Side-chain replacements in a minibinder against a Streptomyces polyketide cyclase/dehydrase

The starting design is a 65-residue minibinder whose three helices lie against a largely nonpolar helical stretch of a Streptomyces polyketide cyclase/dehydrase, with the third also reaching nearby loops and strands. All structures and outcomes here are predictions of a structural model, plausible but not measured.

Target: MTHRLRAVGLEYVETAPLRLVFVAEISASPEAVFEAFTDVEGWPRWFTSVKEARSTDGGKGRAIRLVGGGRFRETVMAVDPHERYAYRVDETNAPGLRALLEEWTLRPTDGGGTVVRYVFAVDGTVLLRAVVRAMRPGLRRAFHQAVRNLDRMVAAA

Starting design: DDDDDDDDDDDEEEELDEAILEKMLQYVMRQAGLPYNKAAAAKFRKSNPEKMVEYFFRFLIELSR

Predicted complex (target, then binder):
């Protein structure tokens, strides 16, 4: 059911054959956003497409379950305080997926908030890539919902 | 300029994407127990982003069988 993916590096953000890029501005500070990213087991509280998330390998890895039954084992590739959080998928049950790296970058705004940029850098079979492109509007909506939830979560703390 | 040398590939990719999108939306509406037509599918897709993510993964599994 699961298979291993190609172990790409951070440069894949720029070199992947298919890249989805979403951007949003929120009120939470880059520090607060970064804290939420590194709290791996807390991800389902704001990114509700994530059903369950566990930190693995002493913090160097992640085990993720998504709604719909997707399972992903990941290596954390960047933990740059208040600026960047990135992880690569090493193993999944998603058919046709060959490589996947996700990168979150944060830039402060003048008002103390954050511009959040998310890159979904992917390769797979021709069919897999077509399905991903067909889902782009849904993934965009899920991204915006997630960062709004994060913003509310930070505001309530 | 290299941008123009991919025109035929772009056309094939658009045709595949349109076919996959239609099959995906047909699948999604069937899973939701709703009739398929383009207007109903567009409304469901816009109103149900979490269900779309869930059905996206299930659809991918079905295509692989």
């Amino acid at each position: 059911m699961t298979h291993r993916l190609r172990a790409v590096g951070l440069e894949y953000v720029e070199t992947a054959p298919l890249r989805l890029v979403f951007v949003a501005e929120i009120s939470a500070s880059p520090e607060a956003v970064f804290e939420a990213f590194t709290d791996v087991e807390g991800w389902p509280r704001w990114f509700t497409s994530v059903k369950e998330a566990r930190s693995t390998d002493g913090g160097k890895g992640r085990a993720i379950r998504l709604v719909g039954g997707g399972r992903f084992r990941e290596t954390v590739m960047a933990v740059d305080p208040h600026e960047r959080y990135a992880y690569r998928v090493d193993e999944t049950n998603a058919p046709g997926l060959r490589a996947l790296l996700e990168e979150w970058t944060l830039r402060p705004t003048d008002g103390g908030g954050t511009v959040v940029r998310y890159v979904f850098a992917v390769d797979g079979t021709v069919l897999l890539r077509a399905v991903v492109r067909a889902m782009r509007p849904g993934l965009r909506r899920a991204f915006h919902q997630a960062v709004r939830n994060l913003d509310r979560m930070v505001a309530a703390a | 300029d290299d941008d123009d040398d991919d025109d035929d590939d772009d056309d094939e990719e658009e045709e595949l994407d349109e076919a996959i999108l239609e099959k995906m939306l047909q699948y999604v509406m069937r899973q939701a127990g709703l009739p398929y037509n383009k207007a109903a599918a567009a409304k469901f897709r816009k109103s149900n982003p979490e269900k779309m993510v869930e059905y996206f993964f299930r659809f991918l599994i079905e295509l692989s069988r």

Trial 1 makes I20A+K46H. Binder Ile20, in the first helix, rests against target Leu127, Ala130 and Val131, while Lys46, in the second, meets target Arg141. The variant ranks far lower than the starting design. The model cannot place it reliably; alanine may leave the nonpolar patch uncovered, though this trial does not separate the replacements.

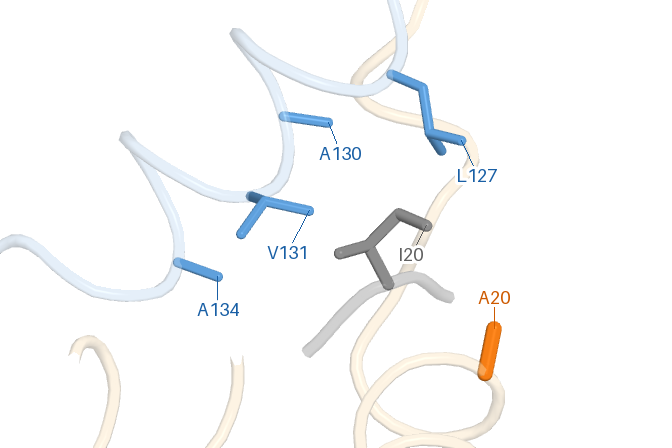
I20A, overlaid on the earlier pose, near target Leu127, Ala130 and Val131, with the old side chain gray, the new one orange and target residues blue. In every panel, a dashed line is a polar contact in that particular model; the text follows the consensus of the predictions, so the two can differ.

Trial 2 tests K46Q+E54K, changing the lysine beside target Arg141 and a third-helix glutamate that touches target Val67 and Gly68. The pair is expected to reduce affinity. Gln46 still meets Arg141, but Lys54 loses Val67, and its reversed charge may suit the site poorly.

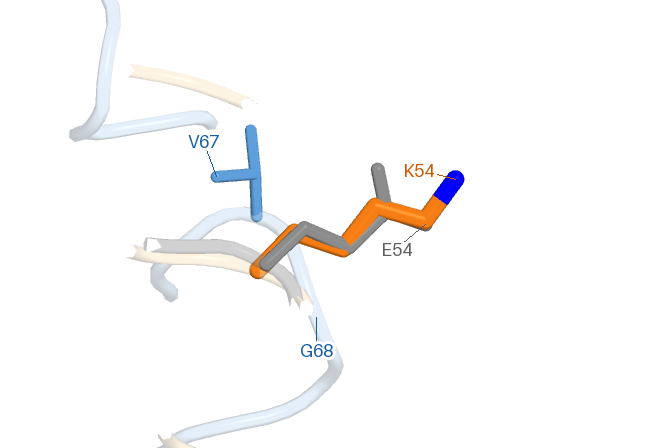
E54K beside target Val67 and Gly68.

Trial 3 introduces D1N+E13Q. Binder Asp1 has no lasting contact, whereas first-helix Glu13 forms a salt bridge with target Arg133. This variant ranks higher and becomes the working design. Asn1 remains free, and Gln13 hydrogen-bonds to Arg133. A neutral amide may suffice because binder Asp17 already pairs with that arginine, but either replacement could supply the gain.

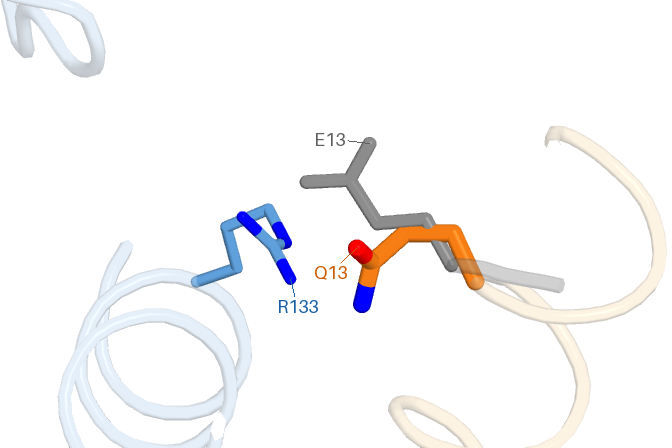
E13Q beside target Arg133.

Trial 4 makes E54Q+F56I in the third helix, where Glu54 touches target Val67 and Gly68, and Phe56 covers target Val131, Val132 and Met135. By the model, binding is less likely. Gln54 retains only Gly68 and Ile56 only Met135, suggesting that the smaller isoleucine cannot span the ring's patch.

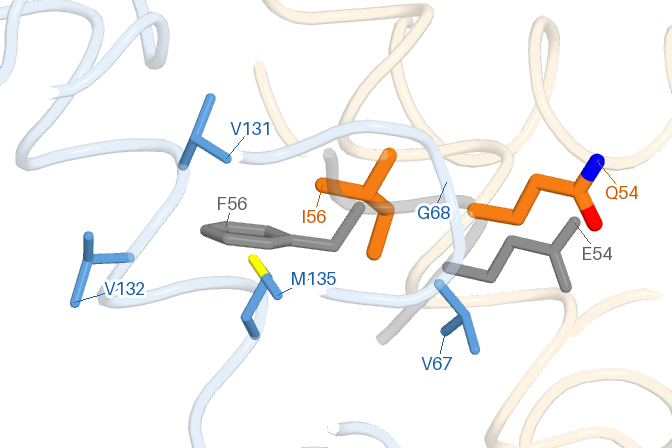
E54Q+F56I among target Val67, Gly68, Val131, Val132 and Met135.

In trial 5, D17A+Q26K alters the first helix, replacing the aspartate paired with target Arg133 and a glutamine without a stable contact. A large reduction in affinity is expected. Ala17 touches Arg133 but cannot form a salt bridge, and binder Met52 and Phe56 lose nonpolar contacts. The charge pair may help seat the whole binder.

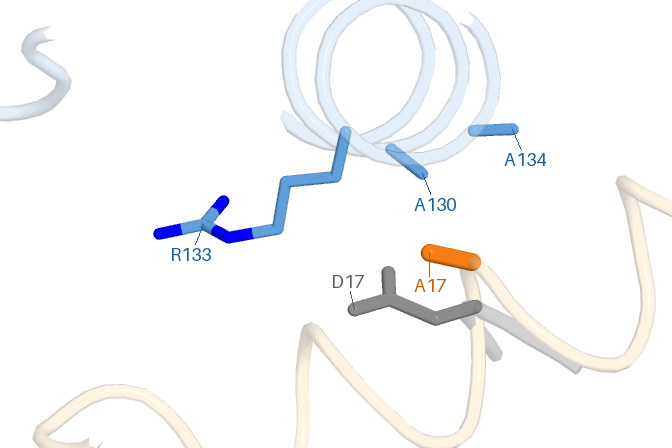
D17A near target Ala130, Arg133 and Ala134.

Trial 6 applies E50D+V53I early in the third helix. Glu50 hydrogen-bonds to target Thr48, and Val53 touches target Ser49. The pair is expected to enhance affinity and joins D1N+E13Q in the working design. Asp50 hydrogen-bonds to target Thr48, Ser49 and Gln145, while Ile53 extends beyond Ser49 to target Val67, Leu139 and Ala142. The shorter acid seems to fit the polar site better, and the added methyl group may fill a nonpolar gap.

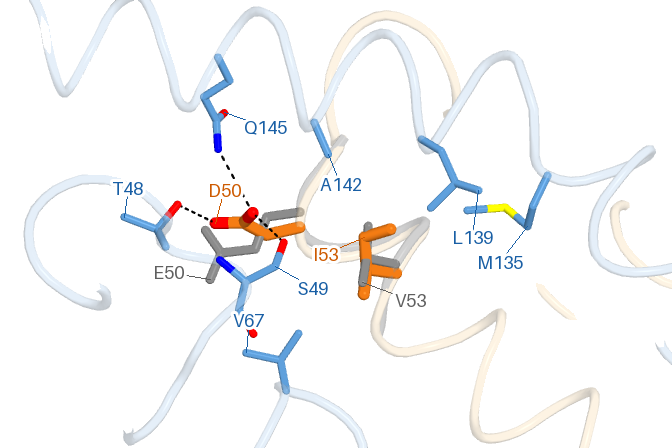
E50D+V53I among target Thr48, Ser49, Val67, Leu139, Ala142 and Gln145.

Trial 7, D17A+M24I, replaces the salt-bridge partner of target Arg133 and a first-helix methionine lying on target Ala134 and Met135. It ranks far below the working design. No dependable complex emerges, so the lost charge and the shorter, branched side chain are only possible causes.

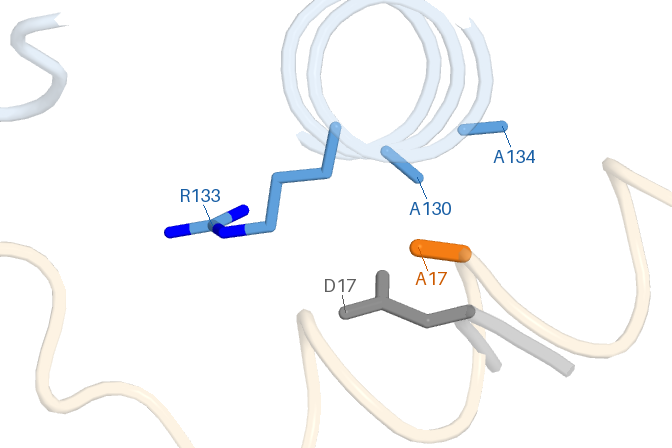
D17A with target Ala130, Arg133 and Ala134.

Trial 8 combines D17A+K46H, at residues that meet target Arg133 and Arg141, respectively. The model finds this variant less likely to bind. Ala17 touches target Ala130 and Arg133, His46 hydrogen-bonds to Arg141, and binder Arg45 loses its hydrogen bond to the backbone of target Ala134. The missing salt bridge, common to every D17A variant, is the likeliest reason.

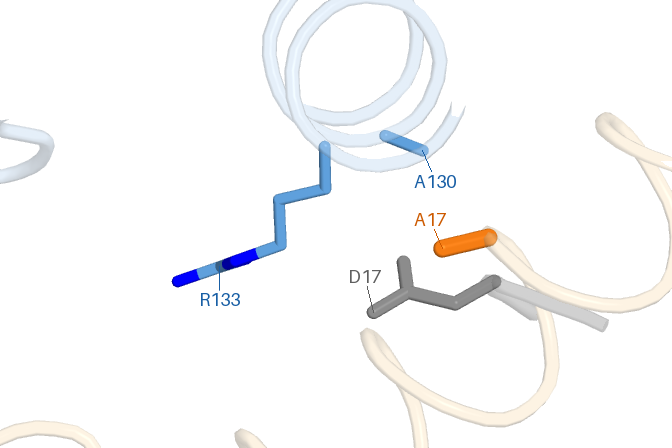
D17A beside target Ala130 and Arg133.

Trial 9 makes K46H+S64T. Binder Lys46 lies against target Arg141, and Ser64, at the end of the third helix, against target Pro95. The ranking is essentially unchanged, and neither replacement is kept. Both new residues retain those partners, and His46 adds a backbone hydrogen bond to Arg141 as Arg45 again loses its own bond. This apparent tolerance points toward I20A and D17A in trials 1 and 8.

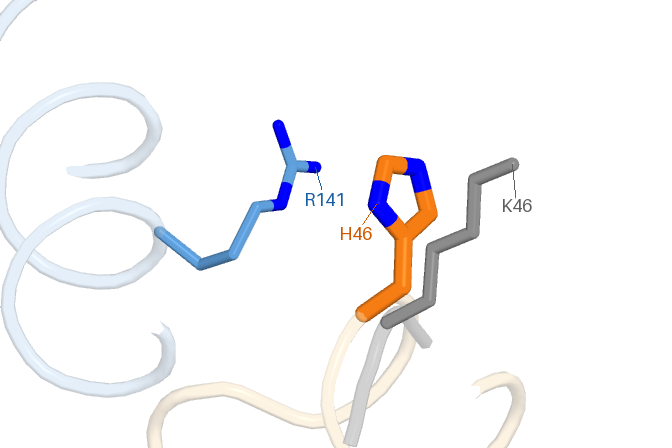
K46H beside target Arg141.

Trial 10 tests D3S+I61F. Asp3, in the binder's opening loop, has no regular partner, and third-helix Ile61 touches target Pro95. Predicted affinity falls sharply. Phe61 additionally reaches target Gly69 and Asn93, but binder Arg45 and Asp50 lose hydrogen bonds to the target backbone, and Arg45 approaches the similarly charged target Arg141. The bulky ring may shift the binder.

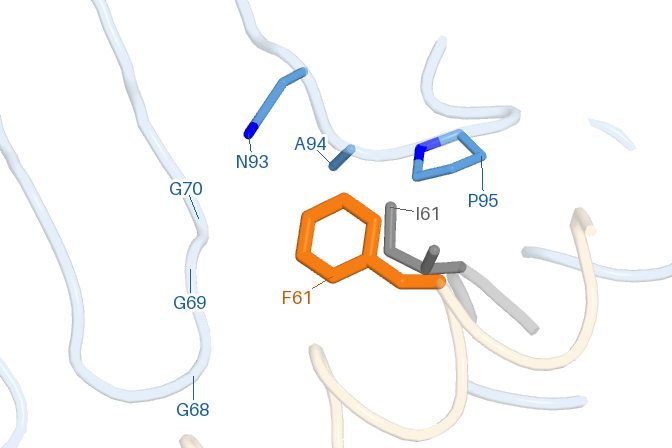
I61F near target Gly69, Asn93 and Pro95.

Trial 11, D9E+I61F, again replaces the isoleucine on target Pro95, now with a first-helix aspartate that lacks a persistent contact. The variant ranks much lower. Phe61 makes the same contacts, and the same hydrogen bonds disappear, strengthening the inference that its bulk disturbs the wider fit.

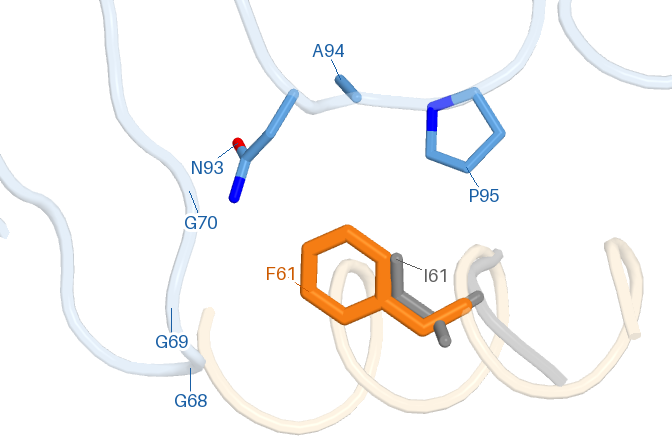
I61F among target Gly68, Gly69, Gly70, Asn93, Ala94 and Pro95.

Trial 12 introduces M52L+E54F in the third helix, where Met52 rests on target Met135 and Glu54 on target Val67 and Gly68. Binding becomes far less likely, by the model. Phe54 keeps the glutamate's neighbors, but Leu52 only grazes target Met135, Gly138 and Arg141. Losing either methionine's reach or glutamate's charge could be responsible.

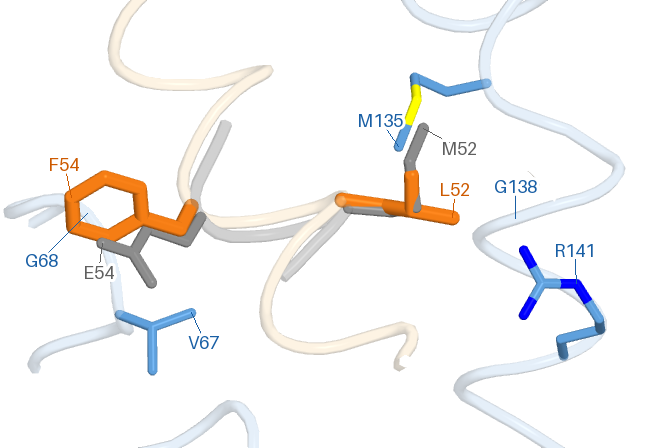
M52L+E54F with target Val67, Gly68, Met135, Gly138 and Arg141.

In trial 13, M52Q+F56Y changes two residues on target Met135, with Phe56 also touching target Val131. These replacements are expected to reduce affinity greatly. Gln52 leaves Met135, while Tyr56 gives up Val131 and hydrogen-bonds to the backbone of target Ala134. First-helix contacts also fall away. Polar groups probably suit this greasy surface poorly.

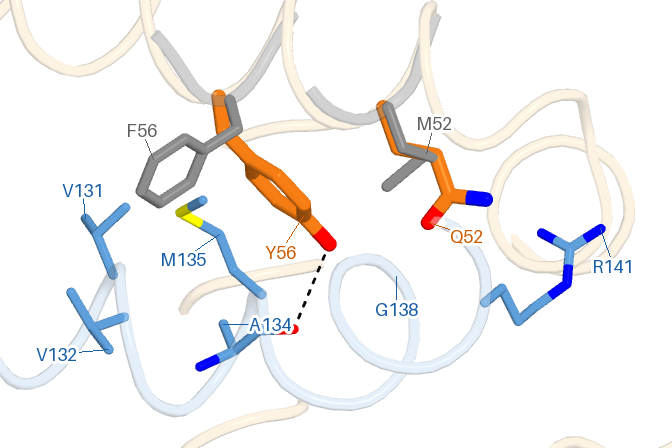
M52Q+F56Y near target Val131, Ala134, Met135, Gly138 and Arg141.

Trial 14 makes E54L+F59R, replacing the glutamate on target Val67 and Gly68 and a third-helix phenylalanine on target Val131. It ranks far lower. The binder's placement is uncertain, but a charge next to Val131 could be costly, as could removing the acid.

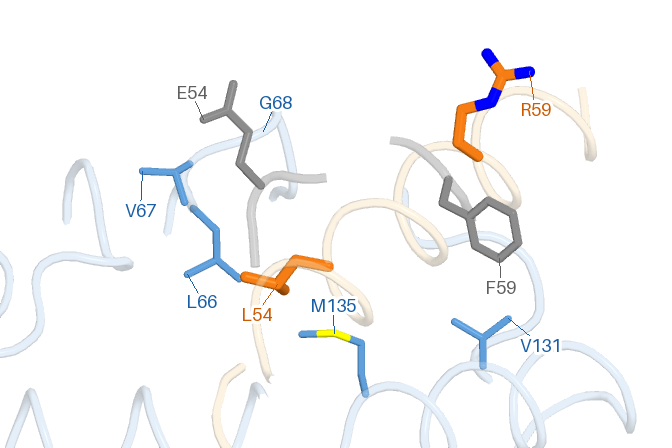
E54L+F59R, overlaid on the earlier pose, near target Val67, Gly68 and Val131.

Trial 15 pairs E54Q+S64T. Binder Glu54 touches target Val67 and Gly68, and Ser64 touches target Pro95. The model rates binding as much less likely. Both new residues keep those contacts, which therefore do not explain the result. Since S64T appears tolerated in trial 9 and every variant lacking Glu54 ranks lower, its negative charge may matter.

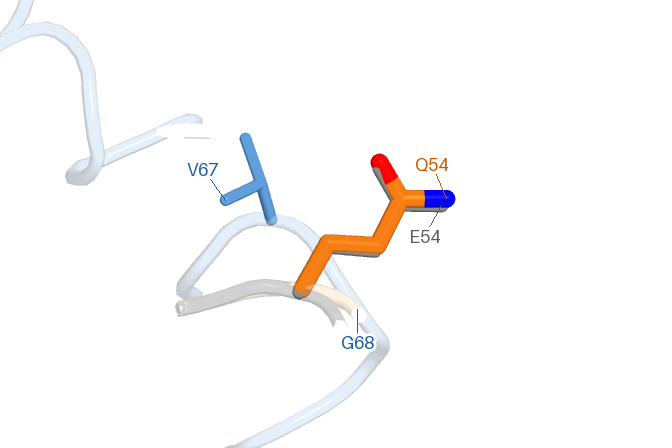
E54Q beside target Val67 and Gly68.

Trial 16 tests F57H+I61L in the third helix. Phe57 spans target Gly69, Gly70, Asn93 and Ala94, and Ile61 meets target Pro95. Expected affinity drops steeply. Leu61 retains Pro95, but His57 keeps only Gly70, and binder Asp50 loses hydrogen bonds. The smaller, more polar ring probably covers this surface less well.

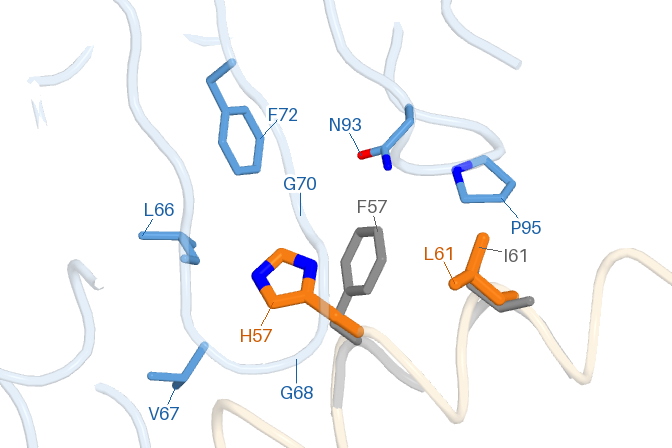
F57H+I61L near target Gly68, Gly70, Asn93 and Pro95.

The best design is that of trial 6, carrying D1N+E13Q+E50D+V53I. It ranks far higher than the start, and its interface is predicted with confidence.

Final design: NDDDDDDDDDDEQEELDEAILEKMLQYVMRQAGLPYNKAAAAKFRKSNPDKMIEYFFRFLIELSR

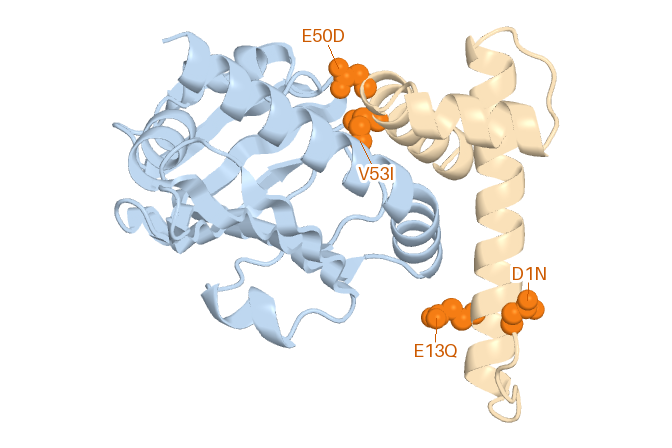
The final complex, with the target pale blue, the binder pale orange and side chains that differ from the start as orange spheres.

The predictions favor a nonpolar binder face, with Ile20, Met24, Met52, Phe56, Phe59 and Leu60 covering the target helix from Leu127 to Met135. Beside it, they favor Phe57 over target Gly69 and Gly70, moderately sized Ile61 on target Pro95, and Ile53 reaching target Leu139 and Ala142. The preferred polar residues are Asp17 paired with target Arg133, a short acid at position 50 near target Thr48, Ser49 and Gln145, and glutamate at position 54. Binder positions 13, 46 and 64 appear to allow some variation. Although the replacements all come in pairs, the results argue against removing the acids at binder positions 17 and 54, shrinking the nonpolar face or making it polar, and placing a bulky ring at position 61.